Side-chain changes in a minibinder against an alcohol dehydrogenase-like domain

A helical tyrosine, met by two binder helices at once, is the landmark of this site. The target is an alcohol dehydrogenase-like C-terminal domain-containing protein from Aspergillaceae, possibly one domain of it, and the binder has 93 residues. All structures and effects here come from computational prediction, and none is confirmed by experiment.

Target sequence: MGHCLKPRNVATDAVKTSYHAATRRAKVKPGQVAFLFDLGGLGFNALQIVLYRGARVIASDVRAELLDQGAQFGVPREDIVPAGKSVCDFVRERRLQGRIDTTLDFVGMHQTFQDAQHIIRRGGKLLCVGTLDEQNRVDMKIGIQKRLKIVF

Starting binder: QESFYKKFKKMGDKEIAKLIRNALKKKRKKNGKKSSSKYEEIIEKILELLEKGKEKELIEEINKYFGDFGIESLEDVKDILVLLFFNLLRALQ

Predicted starting complex, target first:
């Protein structure tokens, strides 16, 4: 009876992590706007769940081919930060300030963490999934002013 | 894209099962159809339970293999099914 078939598929683990990030941790709701950093394996799966749950996705990645993939799988081109474009500039130019409810950062680098803090609305939720950079810092002035919820 | 996600949300169980099964079939042909992995066998079991309307067994099967997802309803199951479908489509590129 102890017939245990444990899937050892790396894709399965990535799917689970992405699902929990988008659902339990970020708690994305229909009608909200989610900003996703990185459309690699984790980010791509989260993108699908966020779109399926009726939220708007705005996406950033340094790799143009992954941005093209995001567009192919449902993110309008106007909601994709062009490769090389500053995230903060994009948000400002598109008048998205105050309209980003949640950021999902699958990179976890200093720059993406900084960008997330600047672009997220007051009271928004900043989710850090890929926290690899020990230099990541919460800007206490921004955190206090915006009453941010930072989730790991 | 956007309309597909809305359409998927409104699909019946048999439509979803057919959609995912067709993508699985194409993936097998692309890979030389040598064998089903254990992962693909798990997906086929899930699709069978979905197609037959066995909601309780379906939820149990998903939680058995994907643990900690906290799946408690058919609506939650559809999150997983949409992920499975698009991961299969990505593999067909």
């Amino acid at each position: 009876m102890g017939h245990c078939l444990k899937p050892r598929n790396v894709a399965t683990d990535a799917v689970k992590t992405s699902y929990h990030a988008a659902t339990r941790r970020a708690k994305v709701k229909p009608g909200q706007v989610a900003f996703l950093f990185d459309l690699g394996g984790l980010g791509f799966n989260a993108l699908q769940i966020v779109l399926y749950r009726g939220a708007r996705v705005i996406a950033s990645d340094v790799r143009a081919e992954l941005l093209d993939q995001g567009a192919q799988f449902g993110v309008p081109r106007e909601d994709i930060v062009p490769a090389g474009k500053s995230v903060c500039d994009f948000v400002r130019e598109r008048r998205l300030q105050g309209r980003i409810d949640t950021t999902l950062d699958f990179v976890g680098m200093h720059q993406t963490f900084q960008d997330a803090q600047h672009i997220i609305r007051r009271g928004g939720k900043l989710l850090c999934v890929g926290t690899l950079d020990e230099q990541n810092r919460v800007d206490m002035k921004i955190g206090i002013q915006k009453r941010l919820k930072i989730v790991f | 894209q956007e309309s597909f996600y809305k359409k998927f949300k409104k699909m019946g169980d048999k439509e979803i099962a057919k959609l995912i099964r067709n993508a699985l079939k194409k993936k097998r042909k692309k890979n030389g159809k040598k064998s089903s992995s254990k992962y693909e066998e798990i997906i086929e079991k899930i699709l069978e339970l979905l197609e037959k309307g066995k909601e309780k067994e379906l939820i149990e099967e998903i939680n058995k293999y994907f643990g900690d997802f906290g799946i408690e309803s058919l609506e939650d199951v559809k999150d997983i099914l949409v992920l499975l479908f698009f991961n299969l489509l990505r593999a067909l590129q």

The landmark is target Y52, approached by binder helices 1 and 5. Helix 5 also runs past target Y19, N45, Q48 and F73, while binder helix 4 and the loop after it face target T12, K16 and R24. Each mutant is built on and compared with the baseline, the best design so far. Every change is in the binder.

1. F86Y, R90F and Q93R alter the binder's C-terminal end. F86 lies against target Q48 and F73, R90 against F44, and Q93 hydrogen-bonds to target Q72 and touches F73. Predicted binding is judged far worse than the baseline's. No reliable bound arrangement emerges, so neither new contacts nor a responsible change can be identified.

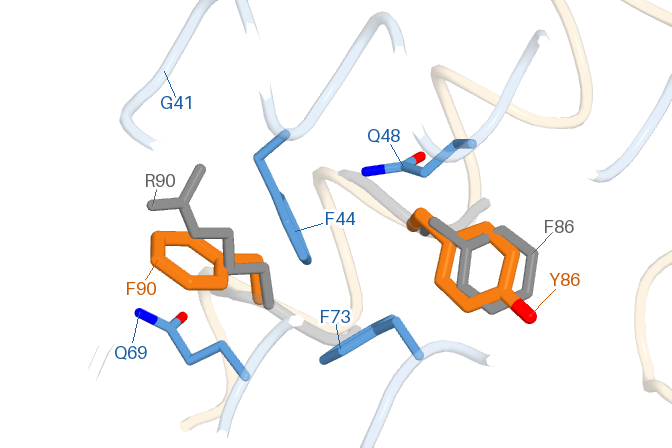
R90F and F86Y near target F44, Q48 and F73, with old side chains gray, new ones orange and target residues blue. The close-ups each come from a single predicted structure, whose polar contacts are dashed; only those that persist from model to model count as bonds in the text.

2. K9Q replaces a helix 1 lysine that rests on target Y52 and hydrogen-bonds to its backbone. The modelled complex appears less stable than the baseline. Glutamine keeps both interactions, and binder D76 gains a hydrogen bond to target Y19, so the contacts do not explain the decline. Lysine's charge or reach may matter.

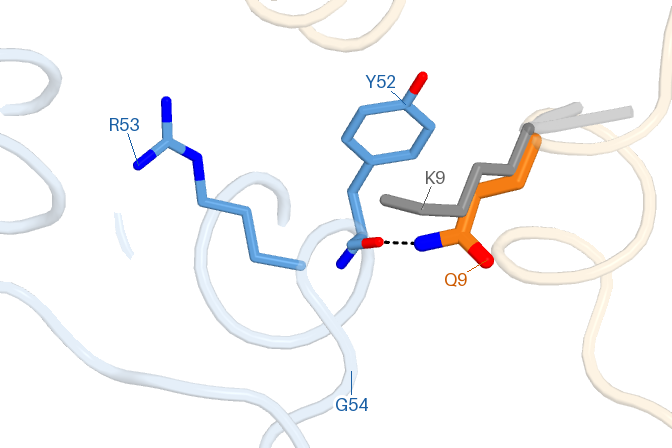
K9Q beside target Y52, R53 and G54.

3. Y5L replaces a helix 1 tyrosine that touches target Q48, L51 and Y52 and hydrogen-bonds to Q48 and the F73 backbone. The change is expected to weaken binding. Leucine keeps only the contacts with L51 and Y52, and binder D68 loses its salt bridge to target K16. The lost polar interactions probably go uncompensated in this setting.

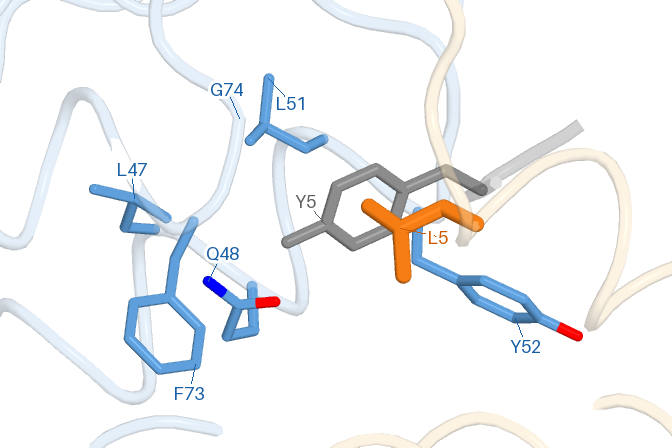
Y5L among target Q48, L51, Y52 and F73.

4. D76E and R90K sit toward opposite ends of helix 5. D76 only grazes target Y19 and R53, and R90 lies against target F44. In the model, the pair seems to help binding. E76 forms a salt bridge with target R24, plausibly through its extra methylene, and K90 touches both F44 and Q69. Their separate contributions are unknown, and both enter the baseline.

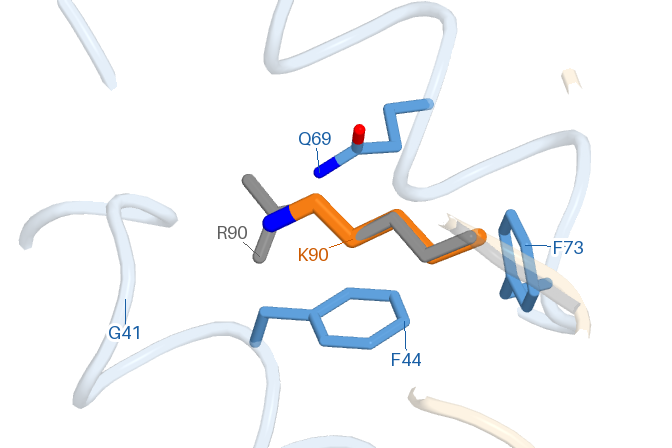
R90K near target F44, Q69 and F73.

5. F66Q, E76Q and K78D are combined. F66, in helix 4, covers target T12, V15 and K16. In helix 5, E76 pairs with target R24 and K78 hardly reaches Y52. The binder is now predicted to bind far less readily. Q66 and D78 hydrogen-bond to target T12 and Y52, respectively, but the salt bridges from binder positions 68 and 76 disappear. The new bonds apparently cannot replace the lost ion pairs and aromatic packing.

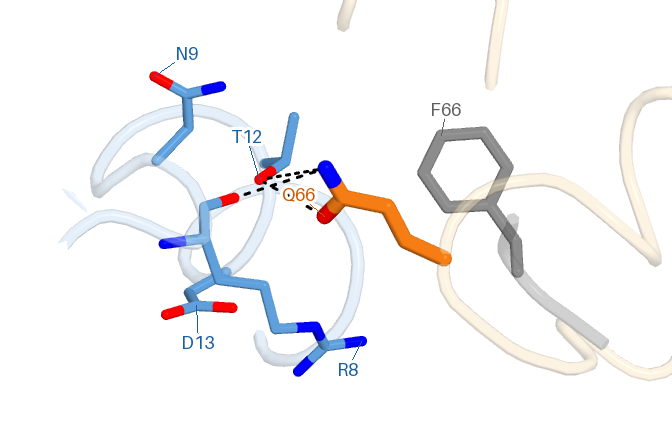
F66Q near target R8, N9 and T12, with the old binder laid onto the new pose.

6. I42L changes a helix 3 residue that skims target T12. F69W changes a loop residue that touches target K16, Y19 and H20 and hydrogen-bonds through its backbone to R24. Together they are neutral for predicted binding, and the baseline stands. The binder shifts, with W69 against target V15, K16 and Y19, its backbone bonded to H20, and L42 just reaching P7. Gained and lost contacts may roughly cancel.

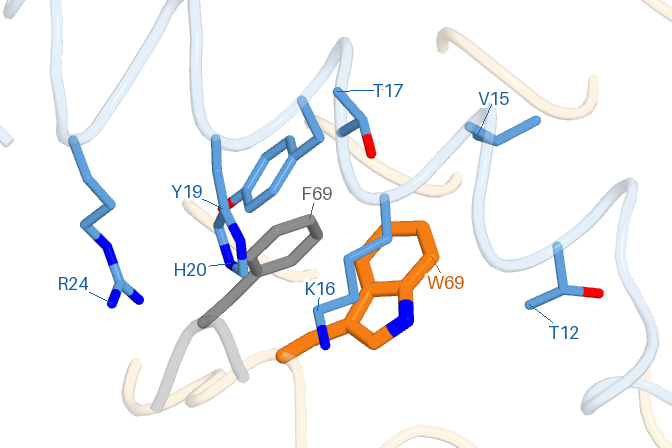
F69W among target V15, K16, Y19, H20 and R24.

7. F69A, F86Y and L89Y shrink one side chain and enlarge two. F69 lies across target K16, Y19 and H20, F86 meets Q48 and F73, and L89 brushes F73. This mutant is rated far below the baseline for predicted binding. The model cannot place it with confidence. Lost loop packing and crowding near target F73 are both possible causes.

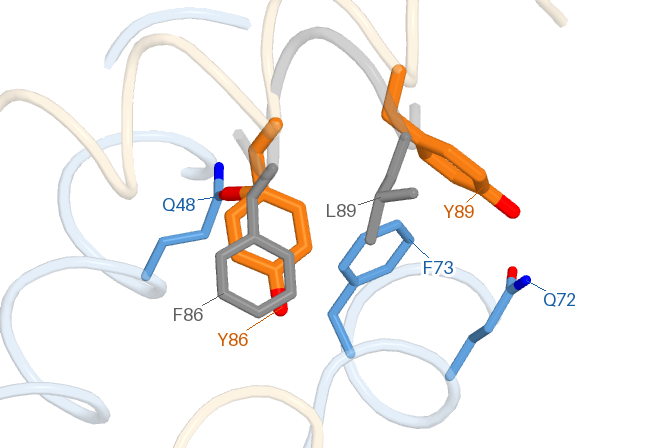
F86Y and L89Y near target Q48, Q72 and F73.

8. K9Y, K78R and N87K affect helices 1 and 5. K9 bonds to the backbone of target Y52, K78 has little contact with that residue, and N87 hydrogen-bonds to target N45. The computed complex appears far less stable. Y9 and R78 both touch Y52, but the backbone bond is gone, K87 finds no lasting partner and the binder shifts. Losing two hydrogen-bond anchors is a likely contributor.

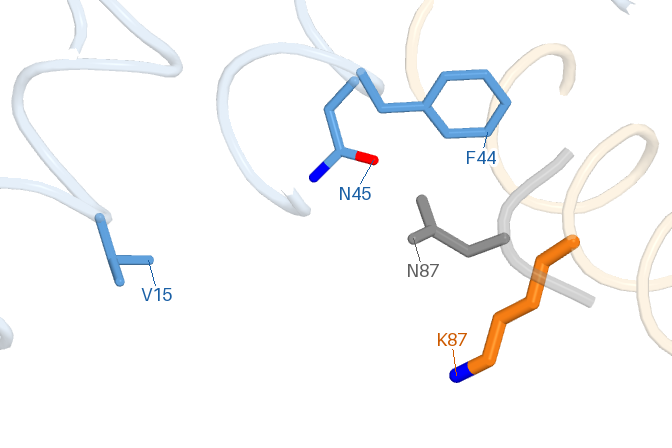
N87K near target V15, F44 and N45.

9. Y39W, F66W and I80A alter helices 3, 4 and 5. Y39 touches target A11 and T12, F66 touches T12, V15 and K16, and I80 rests on target Y19. The combination is expected to weaken binding greatly. W39 moves to target P7, while W66 and A80 hold no consistent contact. The tryptophans may be too large for this surface and alanine too short, though none is tested alone.

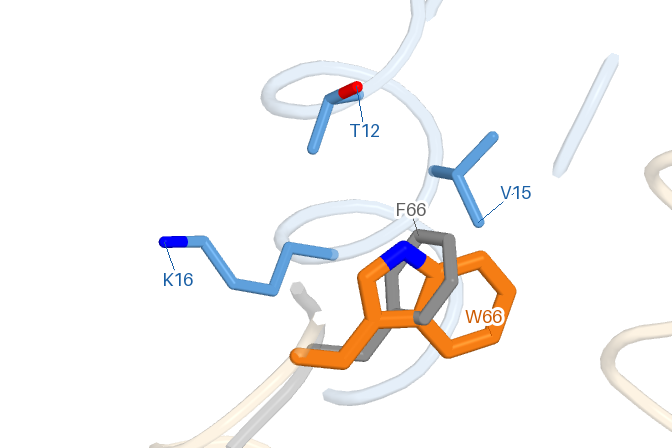
F66W near target T12, V15 and K16.

10. Y5F and F86Y remove one hydroxyl and add another. Y5 hydrogen-bonds to target Q48 and the F73 backbone, and F86 packs against the same two residues. The pair seems to hurt predicted binding severely. No dependable pose results. All three mutants with F86Y share this behavior, which casts suspicion on a hydroxyl at position 86 without isolating it.

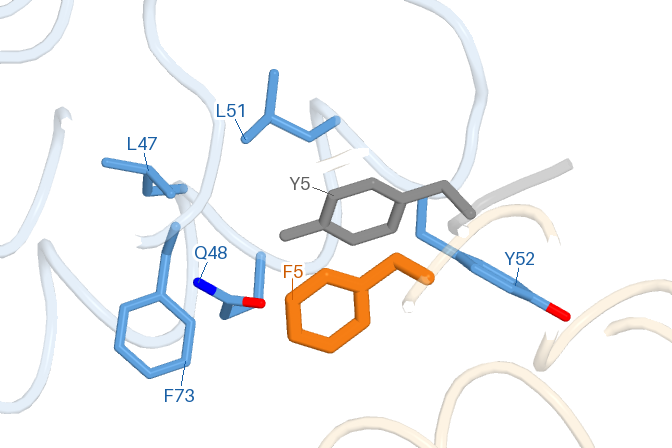
Y5F among target Q48, L51, Y52 and F73.

11. K9W puts an indole in place of the helix 1 lysine that contacts the side chain and backbone of target Y52. The binder is now predicted to bind much less readily. W9 still touches Y52 but lacks the hydrogen bond, and binder Y39 and F66 lose contact with target T12. A bulky ring here may disturb how the whole binder sits.

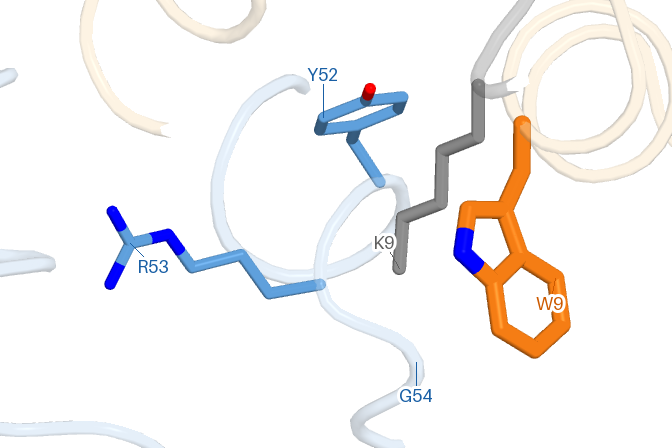
K9W beside target Y52, R53 and G54.

12. F66Y adds a hydroxyl to the helix 4 ring that covers target T12, V15 and K16. It is a setback for predicted binding. Y66 keeps no stable contact, the binder shifts, and its Y39 leaves target A11 and T12. As glutamine and tryptophan also appear in poorer mutants, the patch seems to suit a nonpolar ring of phenylalanine's size.

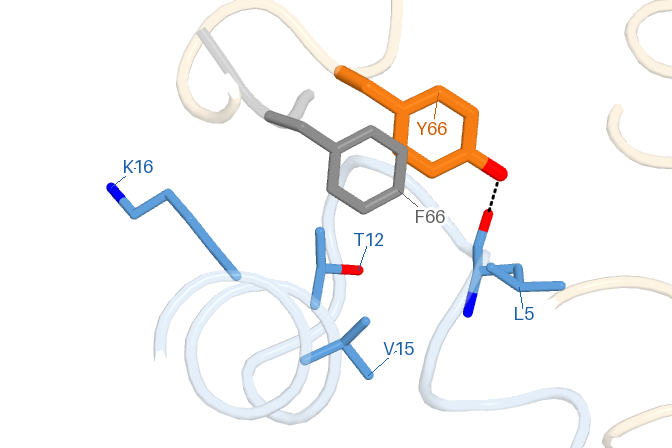
F66Y near target L5, T12, V15 and K16.

13. V82F enlarges a helix 5 residue that touches target Y52. Predicted binding is judged worse than the baseline's. F82 reaches target Q48 as well as Y52, but binder Y5 loses both its packing and its hydrogen bond with Q48. The two binder rings probably compete for the same space.

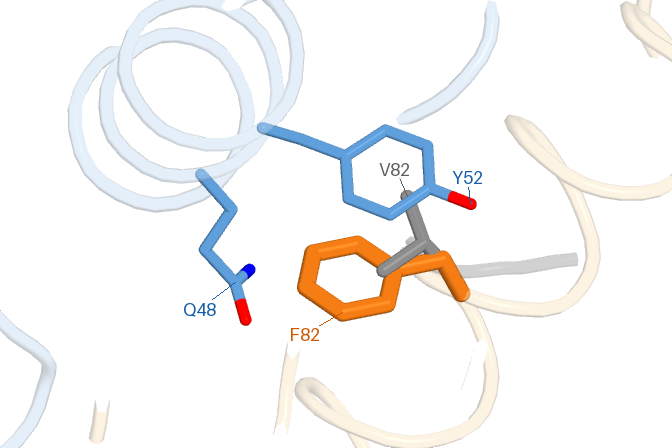
V82F against target Q48 and Y52.

14. L89T places a small polar residue late in helix 5, where leucine makes only marginal contact with target F73. The modelled complex appears less stable than the baseline. T89 does pack against F73, so the contacts offer no explanation. Threonine's lower helix propensity is one possibility.

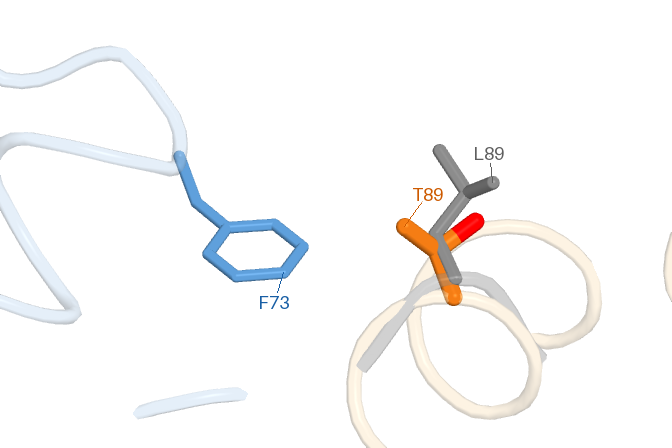
L89T beside target F73.

15. F86M replaces the helix 5 ring lying against target Q48 and F73. The change is expected to strengthen binding. M86 keeps both partners, and no other contact change stands out. A flexible, nonpolar chain may fit this space better than a rigid ring, consistent with the trouble in the F86Y mutants. M86 joins E76 and K90 in the baseline.

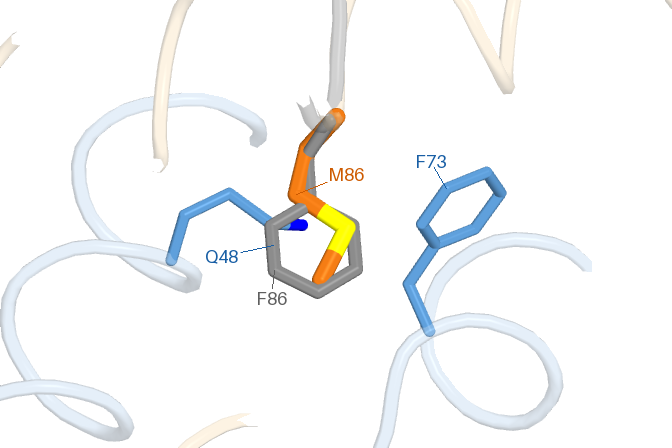
F86M against target Q48 and F73.

16. Y5R, V82F and F85Y are made together. Y5 touches target Q48, L51 and Y52 and makes two hydrogen bonds, V82 touches Y52, and F85, in helix 5, has no regular target partner. In the model, the set seems to help binding, and all three changes are carried forward. R5 lies along target L51 and Y52, F82 covers Q48 and Y52, and Y85 remains out of contact. Removing the Y5 ring may make room for F82, although M86 and Y85 also distinguish this mutant from the earlier V82F.

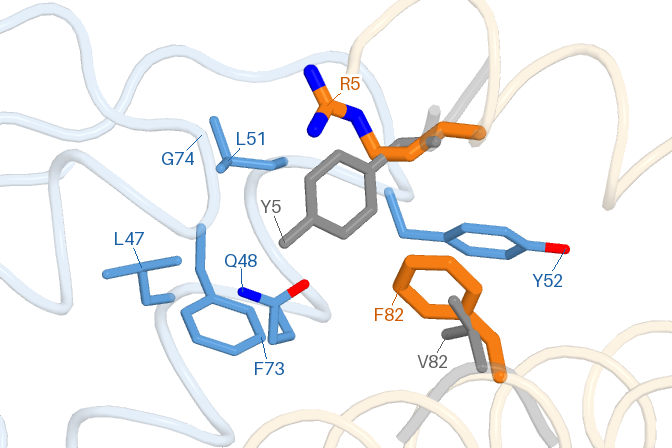
Y5R and V82F around target Q48, L51, Y52 and F73.

17. D68G removes the loop carboxylate that forms a salt bridge with target K16. The binder is predicted to bind about as before, and the baseline is kept. G68 only skims target K6 and K16, and binder E76 loses a salt bridge to target R53. These ion pairs may contribute little, or glycine's flexibility may offset their loss.

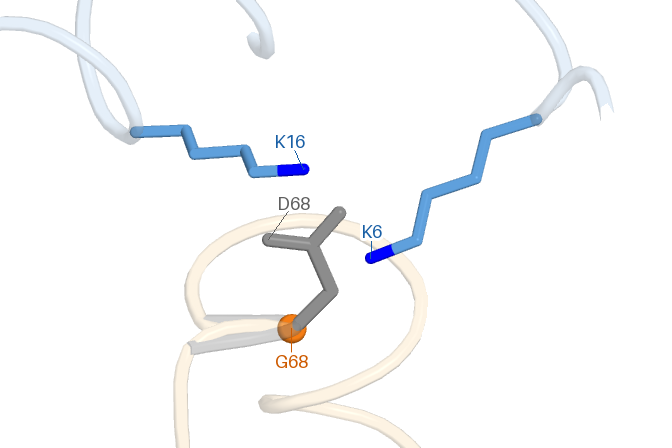
D68G near target K6 and K16.

18. S3E and D68G combine a change at a helix 1 serine, which has no persistent target contact, with removal of the partner of target K16. The pair is neutral for predicted binding and is not retained. E3 stays clear of the target, G68 grazes K16, and binder E76 again loses target R53. The similarity to D68G alone suggests that S3E matters little.

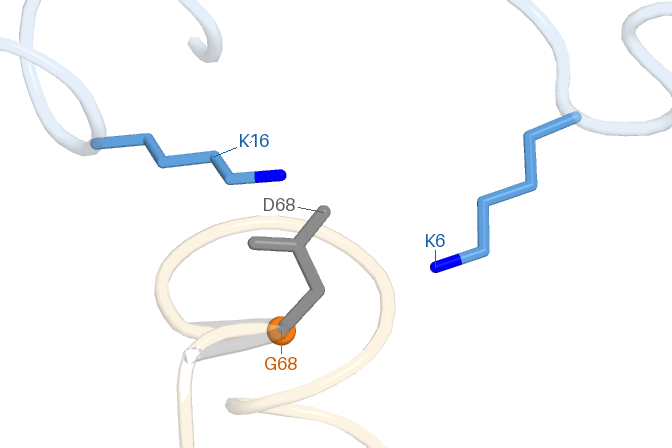
D68G in the double mutant, near target K6 and K16.

The best design overall is mutant 16, which carries Y5R, D76E, V82F, F85Y, F86M and R90K. Its interface is modelled with confidence, and its predicted binding is far better than that of the starting binder.

Final binder: QESFRKKFKKMGDKEIAKLIRNALKKKRKKNGKKSSSKYEEIIEKILELLEKGKEKELIEEINKYFGDFGIESLEEVKDILFLLYMNLLKALQ

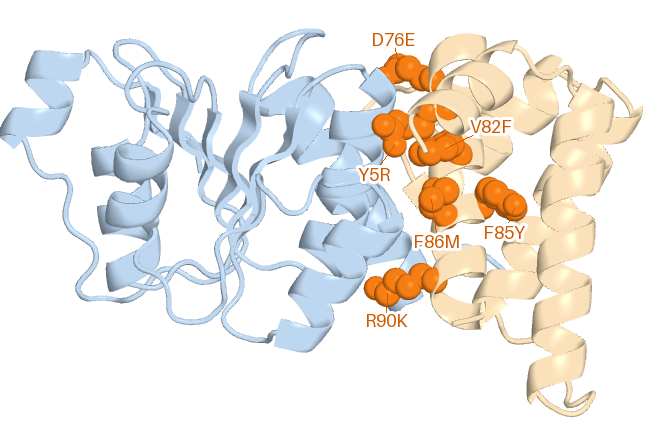
The whole final complex, with the target pale blue, the binder pale orange and side chains that differ from the start as orange spheres.

The predictions favor an interface carried mainly by binder helix 5. Target Y19 is surrounded by nonpolar binder residues F69, I71, I80 and L83. Acids at positions 76 and 79 hydrogen-bond to it and meet the nearby arginines, with E76 reaching target R24 and R53, and D79 reaching R53. Farther along, the favored design has asparagine at 87 bonded to target N45, flexible methionine at 86 against F44, Q48 and F73, and L89 and K90 beside F73.

At target Y52, the predictions favor lysine at binder position 9, along with phenylalanine at 82 when R5, Y85 and M86 accompany it. Target T12 and V15 appear best served by phenylalanine at binder position 66. The acid at 68 seems dispensable.

The changes to avoid, by these predictions, are glutamine or large rings at 9, polar or larger groups at 66, threonine at 89, leucine alone at 5, F82 alongside Y5 and F86, and probably tyrosine at 86. Added contacts do not by themselves improve predicted binding, so each side chain is best chosen together with its neighbors.